Side-chain replacements in a minibinder for a flavin reductase-like protein

The target is a flavin reductase-like domain-containing protein from Alphaproteobacteria, and the sequence shown may be one domain of it.

Target sequence: MTFDLKDYRSALGSFATGVTIVTTLDSNGNGHGLTVNSFASVSLDPPLVLWCLGNKSDSYDLFSKCDAYAINILADNQGDLAMRFAGKGDQKLAAGDYAALETGSPVLPGTIAAFDTKVVQRIEAGDHLILIGQTLAYQRHDGQGLAYFRGQFGSTSALAKS

Starting minibinder, 76 residues: GIYNIKTEAETEAAIAKFEKILAETNSEELQEALNWLKIPYKRYLATDDPADKEMLLGFINKFADSAQEFIEFERQ

Predicted structure:
Amino acid sequence: MTFDLKDYRSALGSFATGVTIVTTLDSNGNGHGLTVNSFASVSLDPPLVLWCLGNKSDSYDLFSKCDAYAINILADNQGDLAMRFAGKGDQKLAAGDYAALETGSPVLPGTIAAFDTKVVQRIEAGDHLILIGQTLAYQRHDGQGLAYFRGQFGSTSALAKS
Amino acid sequence: GIYNIKTEAETEAAIAKFEKILAETNSEELQEALNWLKIPYKRYLATDDPADKEMLLGFINKFADSAQEFIEFERQ
């Protein structure tokens, strides 16, 4: 590594993102979630999205092998939920705390959008695995999104007019 | 867990410790845990509600434990 890593991460964080919880089912049918901000749209036809799974994630074995996942785009009042599913620890979802669309992957209440996908490609890229999913069903709801900018939560509120 | 942080002073001490180790090791995992710790901490400093403070200390300790676990793993 030839970069100042702290400064490089700060530069990357200058790109404001939303915050998502990616969900899937384990082999016992239990739901799991993982907070990420690496979601991106890829294609409209076919409808493809992606997110990036860190190789050292506690959930690596589960998510790297999953055949389906859902993207849950968080509302600006869901920062506590984002913190719950971030980092190390038990990331299981309680039965009855979520719905499903097509794949069984958990769709979380209160989000501003959800994309339920089947995995179509896995790409190793440095210290992450890119998981490309084809959207089979989706939801969209009114509300403001939870934003992440340079290590801080924010909201997608409209700009004030001058 | 490893940490039982209850105050602003204890949080600052943990952050200072983690930042010093991060400067020496340049660990991506430690940087990530520290970045996550600072999110509930900023809210902890901004709220006067005791229930909010208690909940936010829960998250602060969660992320401090994660940081410490990475430090101990990398030293082995």

The site on the target combines a largely nonpolar patch (Met83, Ala86, Tyr148, Phe153) with charged residues, including Lys6, Arg9, Lys56, Asp80 and Lys88. Every verdict on binding here, like every structure, comes from computed predictions rather than measurements. Each round alters the parent sequence, meaning the best binder so far, and is compared with it.

Round 1. Q: What does I39H do in the binder's second helix? A: Predicted binding is reduced. Ile39 lies against target Tyr148, Gly151 and Phe153, whereas histidine keeps only Phe153 of these and adds target Met83. Binder Lys42 also loses target Gln152. The more polar ring probably suits this aromatic patch less well.

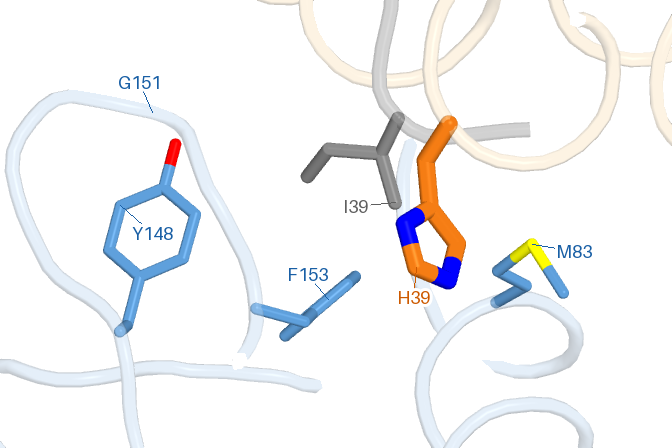
I39H beside target Met83, Tyr148, Gly151 and Phe153, with the old side chain gray, the new one orange and target residues blue. In every panel, a dashed line is a polar contact in that particular model; a bond that most other predictions lack is treated as absent in the text.

Round 2. Q: How does R43N, one turn along, fare? A: The modelled interaction gets weaker. Arg43 forms a salt bridge with target Asp80, while the short, neutral asparagine makes no lasting contact, suggesting that a positive charge near this acid is useful.

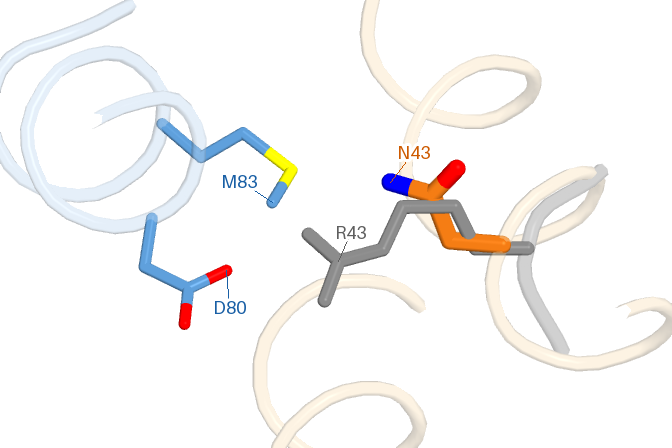
R43N with target Asp80 and Met83.

Round 3. Q: What follows from Q31D, earlier in that helix? A: Predicted binding is improved. Gln31 rests against target Arg9, and aspartate turns this contact into a salt bridge. That apparently outweighs binder Lys38 coming close to the like-charged target Lys6. Q31D joins the parent sequence.

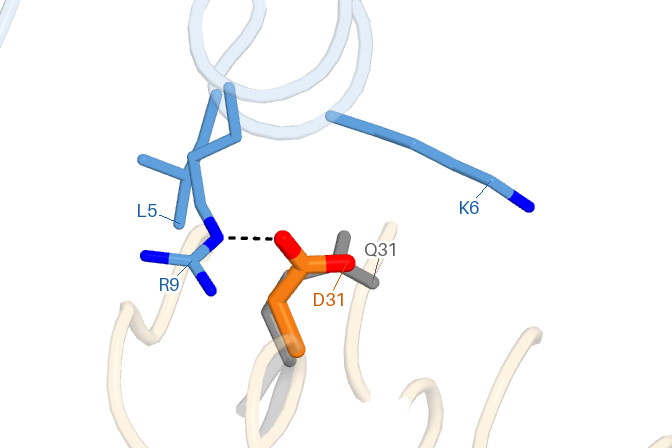
Q31D with target Leu5, Lys6 and Arg9.

Round 4. Q: What does F73Y do in the third helix? A: Predicted binding is essentially unchanged. Neither ring touches the target consistently, so the added hydroxyl seems to have nothing to engage. The binder keeps Phe73.

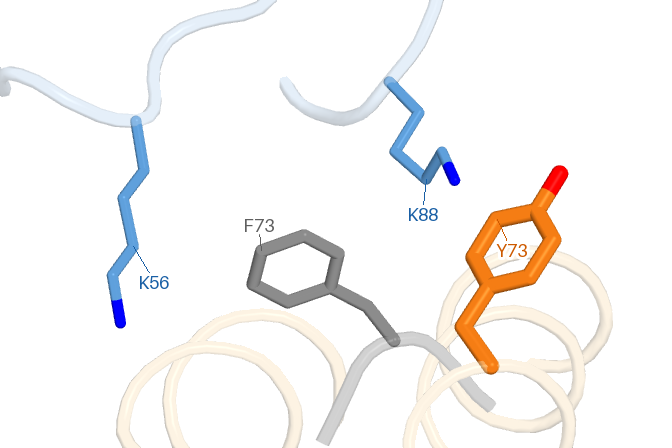
F73Y with target Lys56 and Lys88.

Round 5. Q: How does the loop replacement N26D fare? A: It performs about the same in silico. Aspartate preserves the contact with target Leu5 and adds a salt bridge to target Arg9, while binder Leu22 meets target Lys6. Perhaps a second acid adds little where binder Asp31 already pairs with that arginine. The binder keeps Asn26.

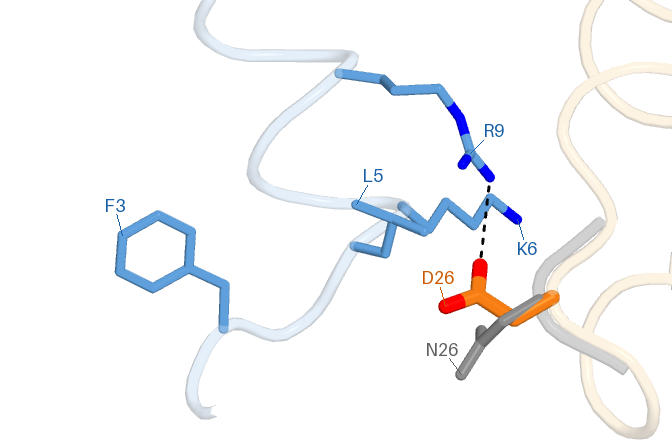
N26D with target Phe3, Leu5, Lys6 and Arg9.

Round 6. Q: What comes of D52R in the third helix? A: Predicted binding is greatly reduced. Asp52 has no regular target partner, yet the arginine variant cannot be placed reliably on the target. The contacts do not explain the cost of this charge reversal.

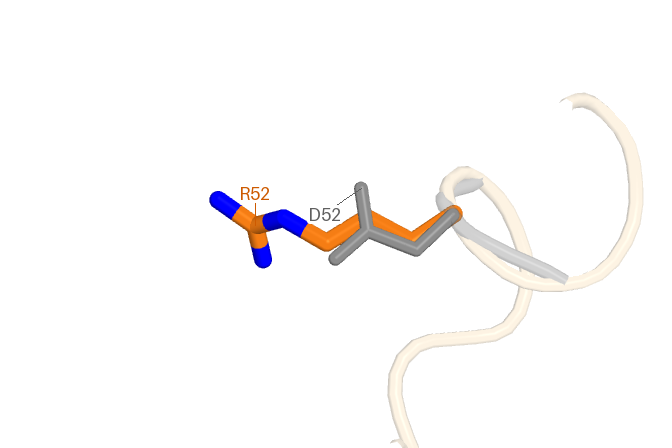
D52R overlaid on the parent's pose, with no target residue near enough to draw.

Round 7. Q: What about S66D, further along that helix? A: The modelled interaction gets stronger. Like serine, aspartate sits against target Lys88, but it also hydrogen bonds to that residue's backbone, and its charge may suit the lysine. Binder Lys62 loses hydrogen bonds to the backbone of target Met83 and Arg84. S66D is carried forward.

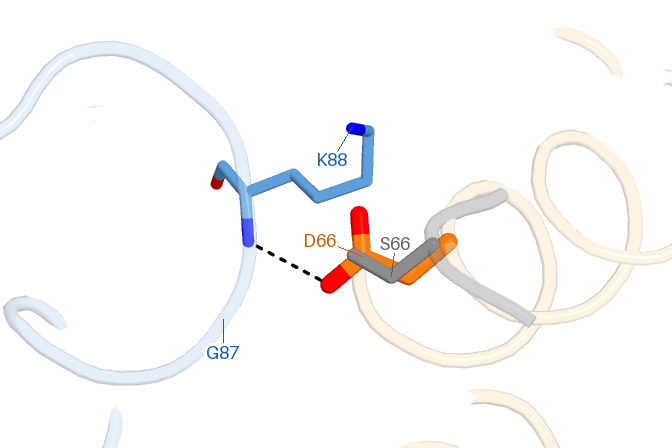
S66D with target Gly87 and Lys88.

Round 8. Q: How does F59D, also in the third helix, compare? A: It underperforms badly in silico. Phe59 covers target Asp80, Met83 and Arg84, while the variant has no dependable bound arrangement. Removing a broad nonpolar surface and bringing two acids together are both plausible causes.

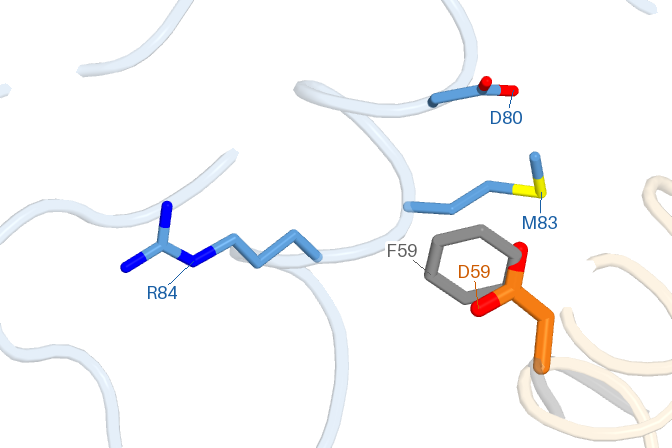
F59D overlaid on the parent's pose, with target Asp80, Met83 and Arg84.

Round 9. Q: What does F63V do one turn later? A: The modelled interaction gets much weaker. Phe63 fits against target Met83 and Ala86, and with valine the binder's placement becomes uncertain. Valine is nonpolar too, but is probably too small to fill the space and is less suited to a helix.

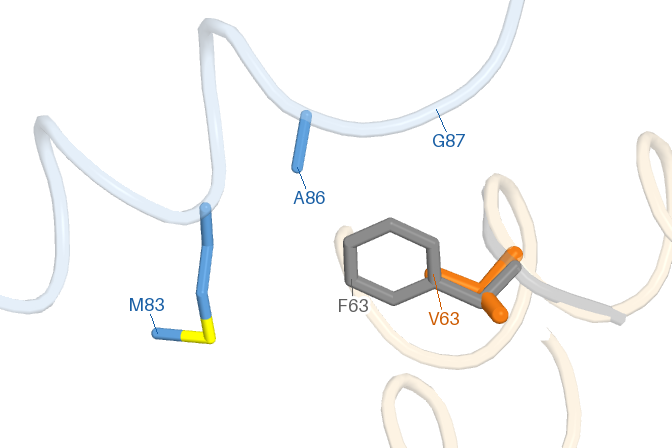
F63V overlaid on the parent's pose, with target Met83, Ala86 and Gly87.

Round 10. Q: What happens with D66Q? A: Predicted binding is sharply reduced. Asp66 hydrogen bonds to the backbone of target Lys88, whereas glutamine yields no trustworthy complex. The longer, neutral side chain may fit this target loop poorly.

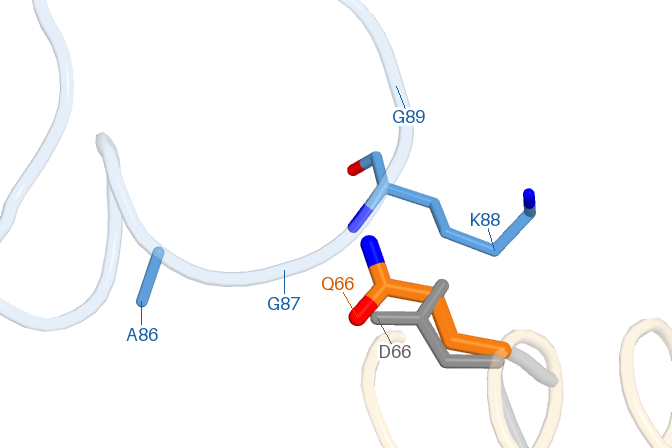
D66Q overlaid on the parent's pose, with target Ala86, Gly87, Lys88 and Gly89.

Round 11. Q: How does L22D in the first helix fare? A: It underperforms by a wide margin in silico. Leu22 has no persistent target contact, so the interface does not explain why the variant's position is unresolved. A charge here might disturb the binder's own fold.

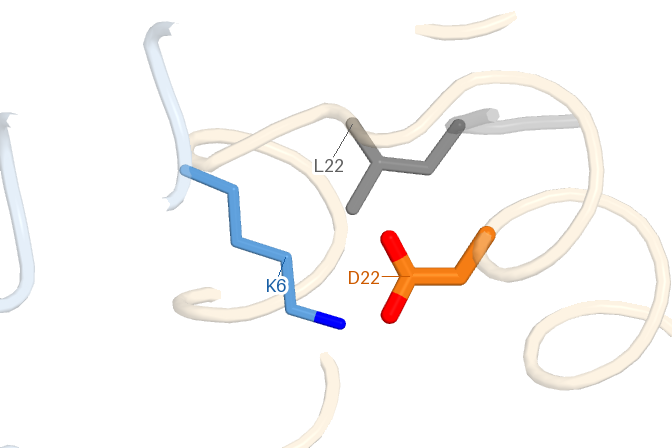
L22D with target Lys6.

Round 12. Q: What do K42I and F59E do together? A: Predicted binding is greatly reduced. In the parent, Lys42 touches target Gln152 and Phe59 lies over target Asp80, Met83 and Arg84. The variant gives no reliable docking. An acid at binder position 59 echoes round 8, although the two replacements' effects cannot be separated.

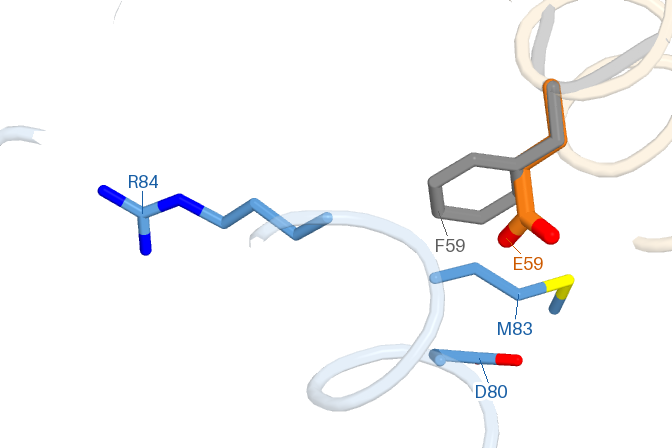
F59E overlaid on the parent's pose, with target Asp80, Met83 and Arg84.

Round 13. Q: What comes of F70T, late in the third helix? A: It outperforms the parent sequence in silico. Phe70 leans on target Lys88, which threonine only grazes, and binder Glu29 switches its salt bridge from target Lys56 to Lys88. A small polar residue may leave that lysine more room. F70T is kept.

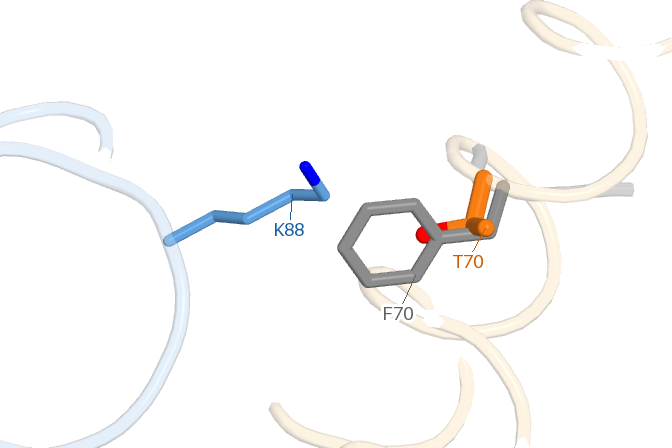
F70T with target Lys88.

Round 14. Q: How does D52R fare in the current parent sequence? A: The modelled interaction gets far weaker. Asp52 has no stable contact, but with arginine the binder shifts. Arg52 forms a salt bridge with target Asp58, touches target Ala86, Gly87 and Lys88, and hydrogen bonds to the backbone of Ala86 and Gly87. Binder Ile39 gains target Met83, but Asn26, Glu29 and Asp31 lose their packing against target Leu5, Lys56 and Arg9, respectively. The shift seems to cost more than it brings.

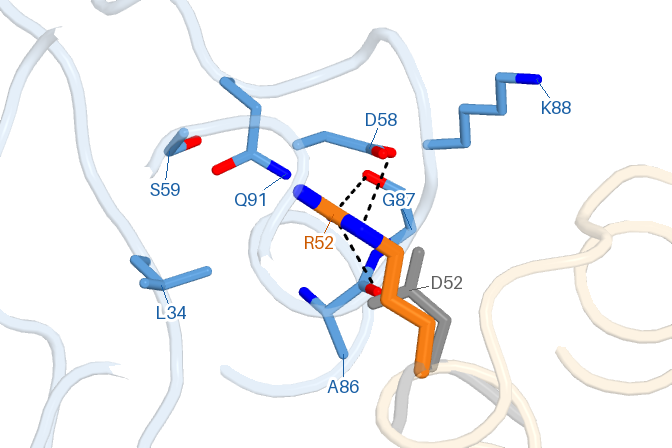
D52R with the old binder overlaid on the new pose, beside target Leu34, Asp58, Ser59, Ala86, Gly87, Lys88 and Gln91.

Round 15. Q: What does M55K do in the third helix? A: Predicted binding is improved. Lysine retains methionine's contact with target Asp80 and adds a salt bridge to it, the likely source of the gain. Binder Glu29 loses its bridge to target Lys88. M55K enters the parent sequence.

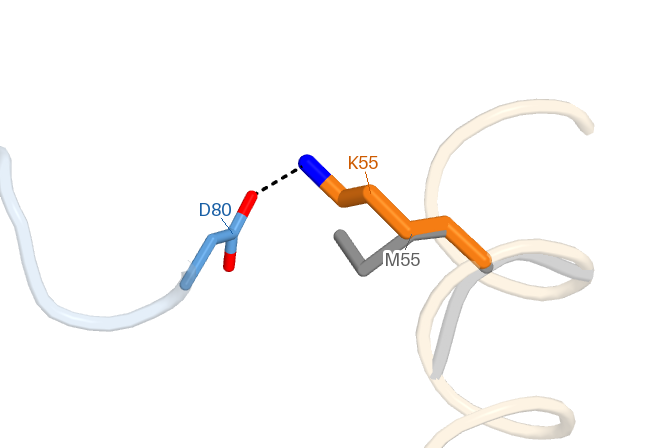
M55K with target Asp80.

Round 16. Q: What follows from pairing E29W with D66E? A: Predicted binding drops steeply. In the parent, Glu29 of the second helix forms a salt bridge with target Lys56, and Asp66 bonds to the backbone of target Lys88. The variant has no well-defined placement. Tryptophan removes a charge and glutamate lengthens an acid, and either or both could be responsible.

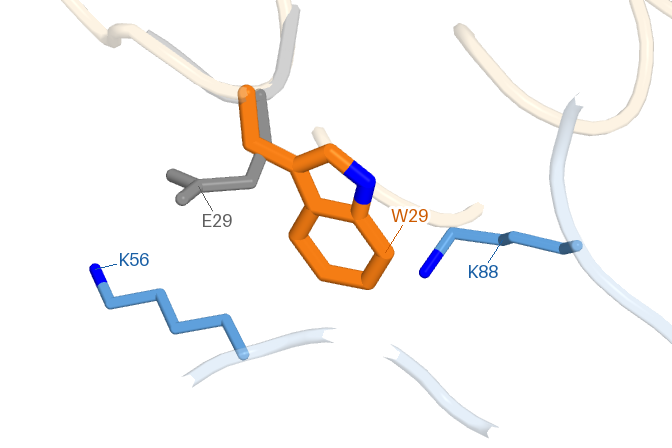
E29W overlaid on the parent's pose, with target Lys56 and Lys88.

Round 17. Q: What do R43Q and D52R do together? A: The modelled interaction gets stronger. In this parent, neither Arg43 nor Asp52 holds a target contact. Now Gln43 brushes target Asp80, Met83 and Phe153, and Arg52 forms a salt bridge with target Asp80. Binder Lys55 keeps its bridge to that acid but no longer packs against it, and binder Phe59 loses target Arg84. D52R alone underperforms in two earlier parents, so context seems to matter. Removing binder Arg43 may ease charge crowding, though Lys55 is also new since those rounds. Both replacements are kept.

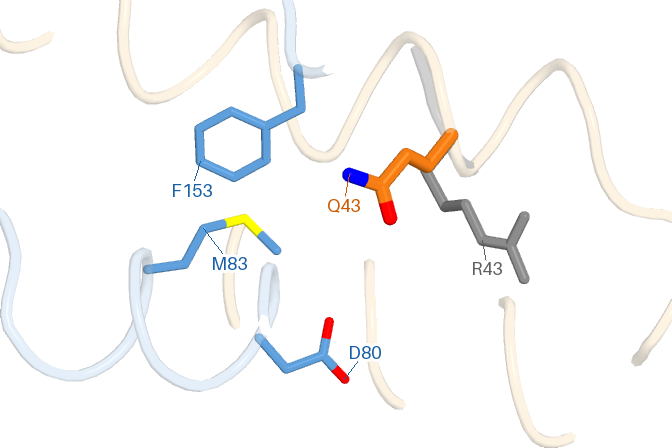
R43Q with target Asp80, Met83 and Phe153.

The best design overall carries Q31D, R43Q, D52R, M55K, S66D and F70T. It far outperforms the starting design in silico, and its interface is predicted with confidence.

Final sequence: GIYNIKTEAETEAAIAKFEKILAETNSEELDEALNWLKIPYKQYLATDDPARKEKLLGFINKFADDAQETIEFERQ

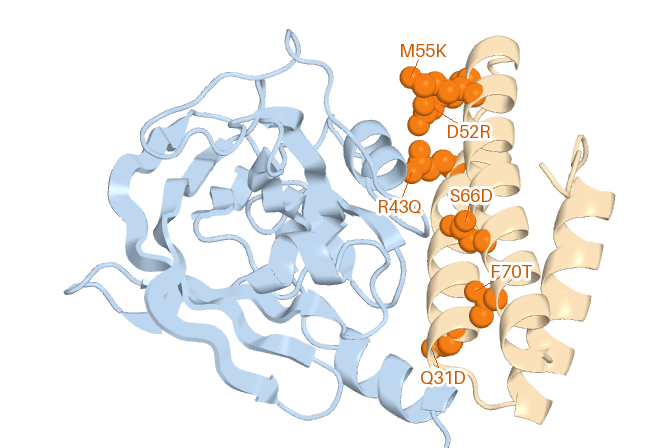
The final complex, with the target pale blue, the binder pale orange and side chains that differ from the start as orange spheres.

The predictions favor a binder with a nonpolar center. Trp36, Pro40, Phe59 and Phe63 gather around target Met83, while Ile39 meets target Tyr148 and Phe153. Among the residues tried, phenylalanine is preferred at binder positions 59 and 63, and isoleucine at 39.

Around that center, they favor complementary charges: Asp31 for target Arg9, the short acid Asp66 for target Lys88 with a small Thr70 nearby, and Lys55 for target Asp80. Arg52 is favored near that acid only in the binder that also has Gln43 and Lys55. The predictions argue against acids at binder positions 22 and 59, histidine at 39, valine at 63, glutamine at 66, the E29W and D66E pair, and leaving target Asp80 without a positive partner.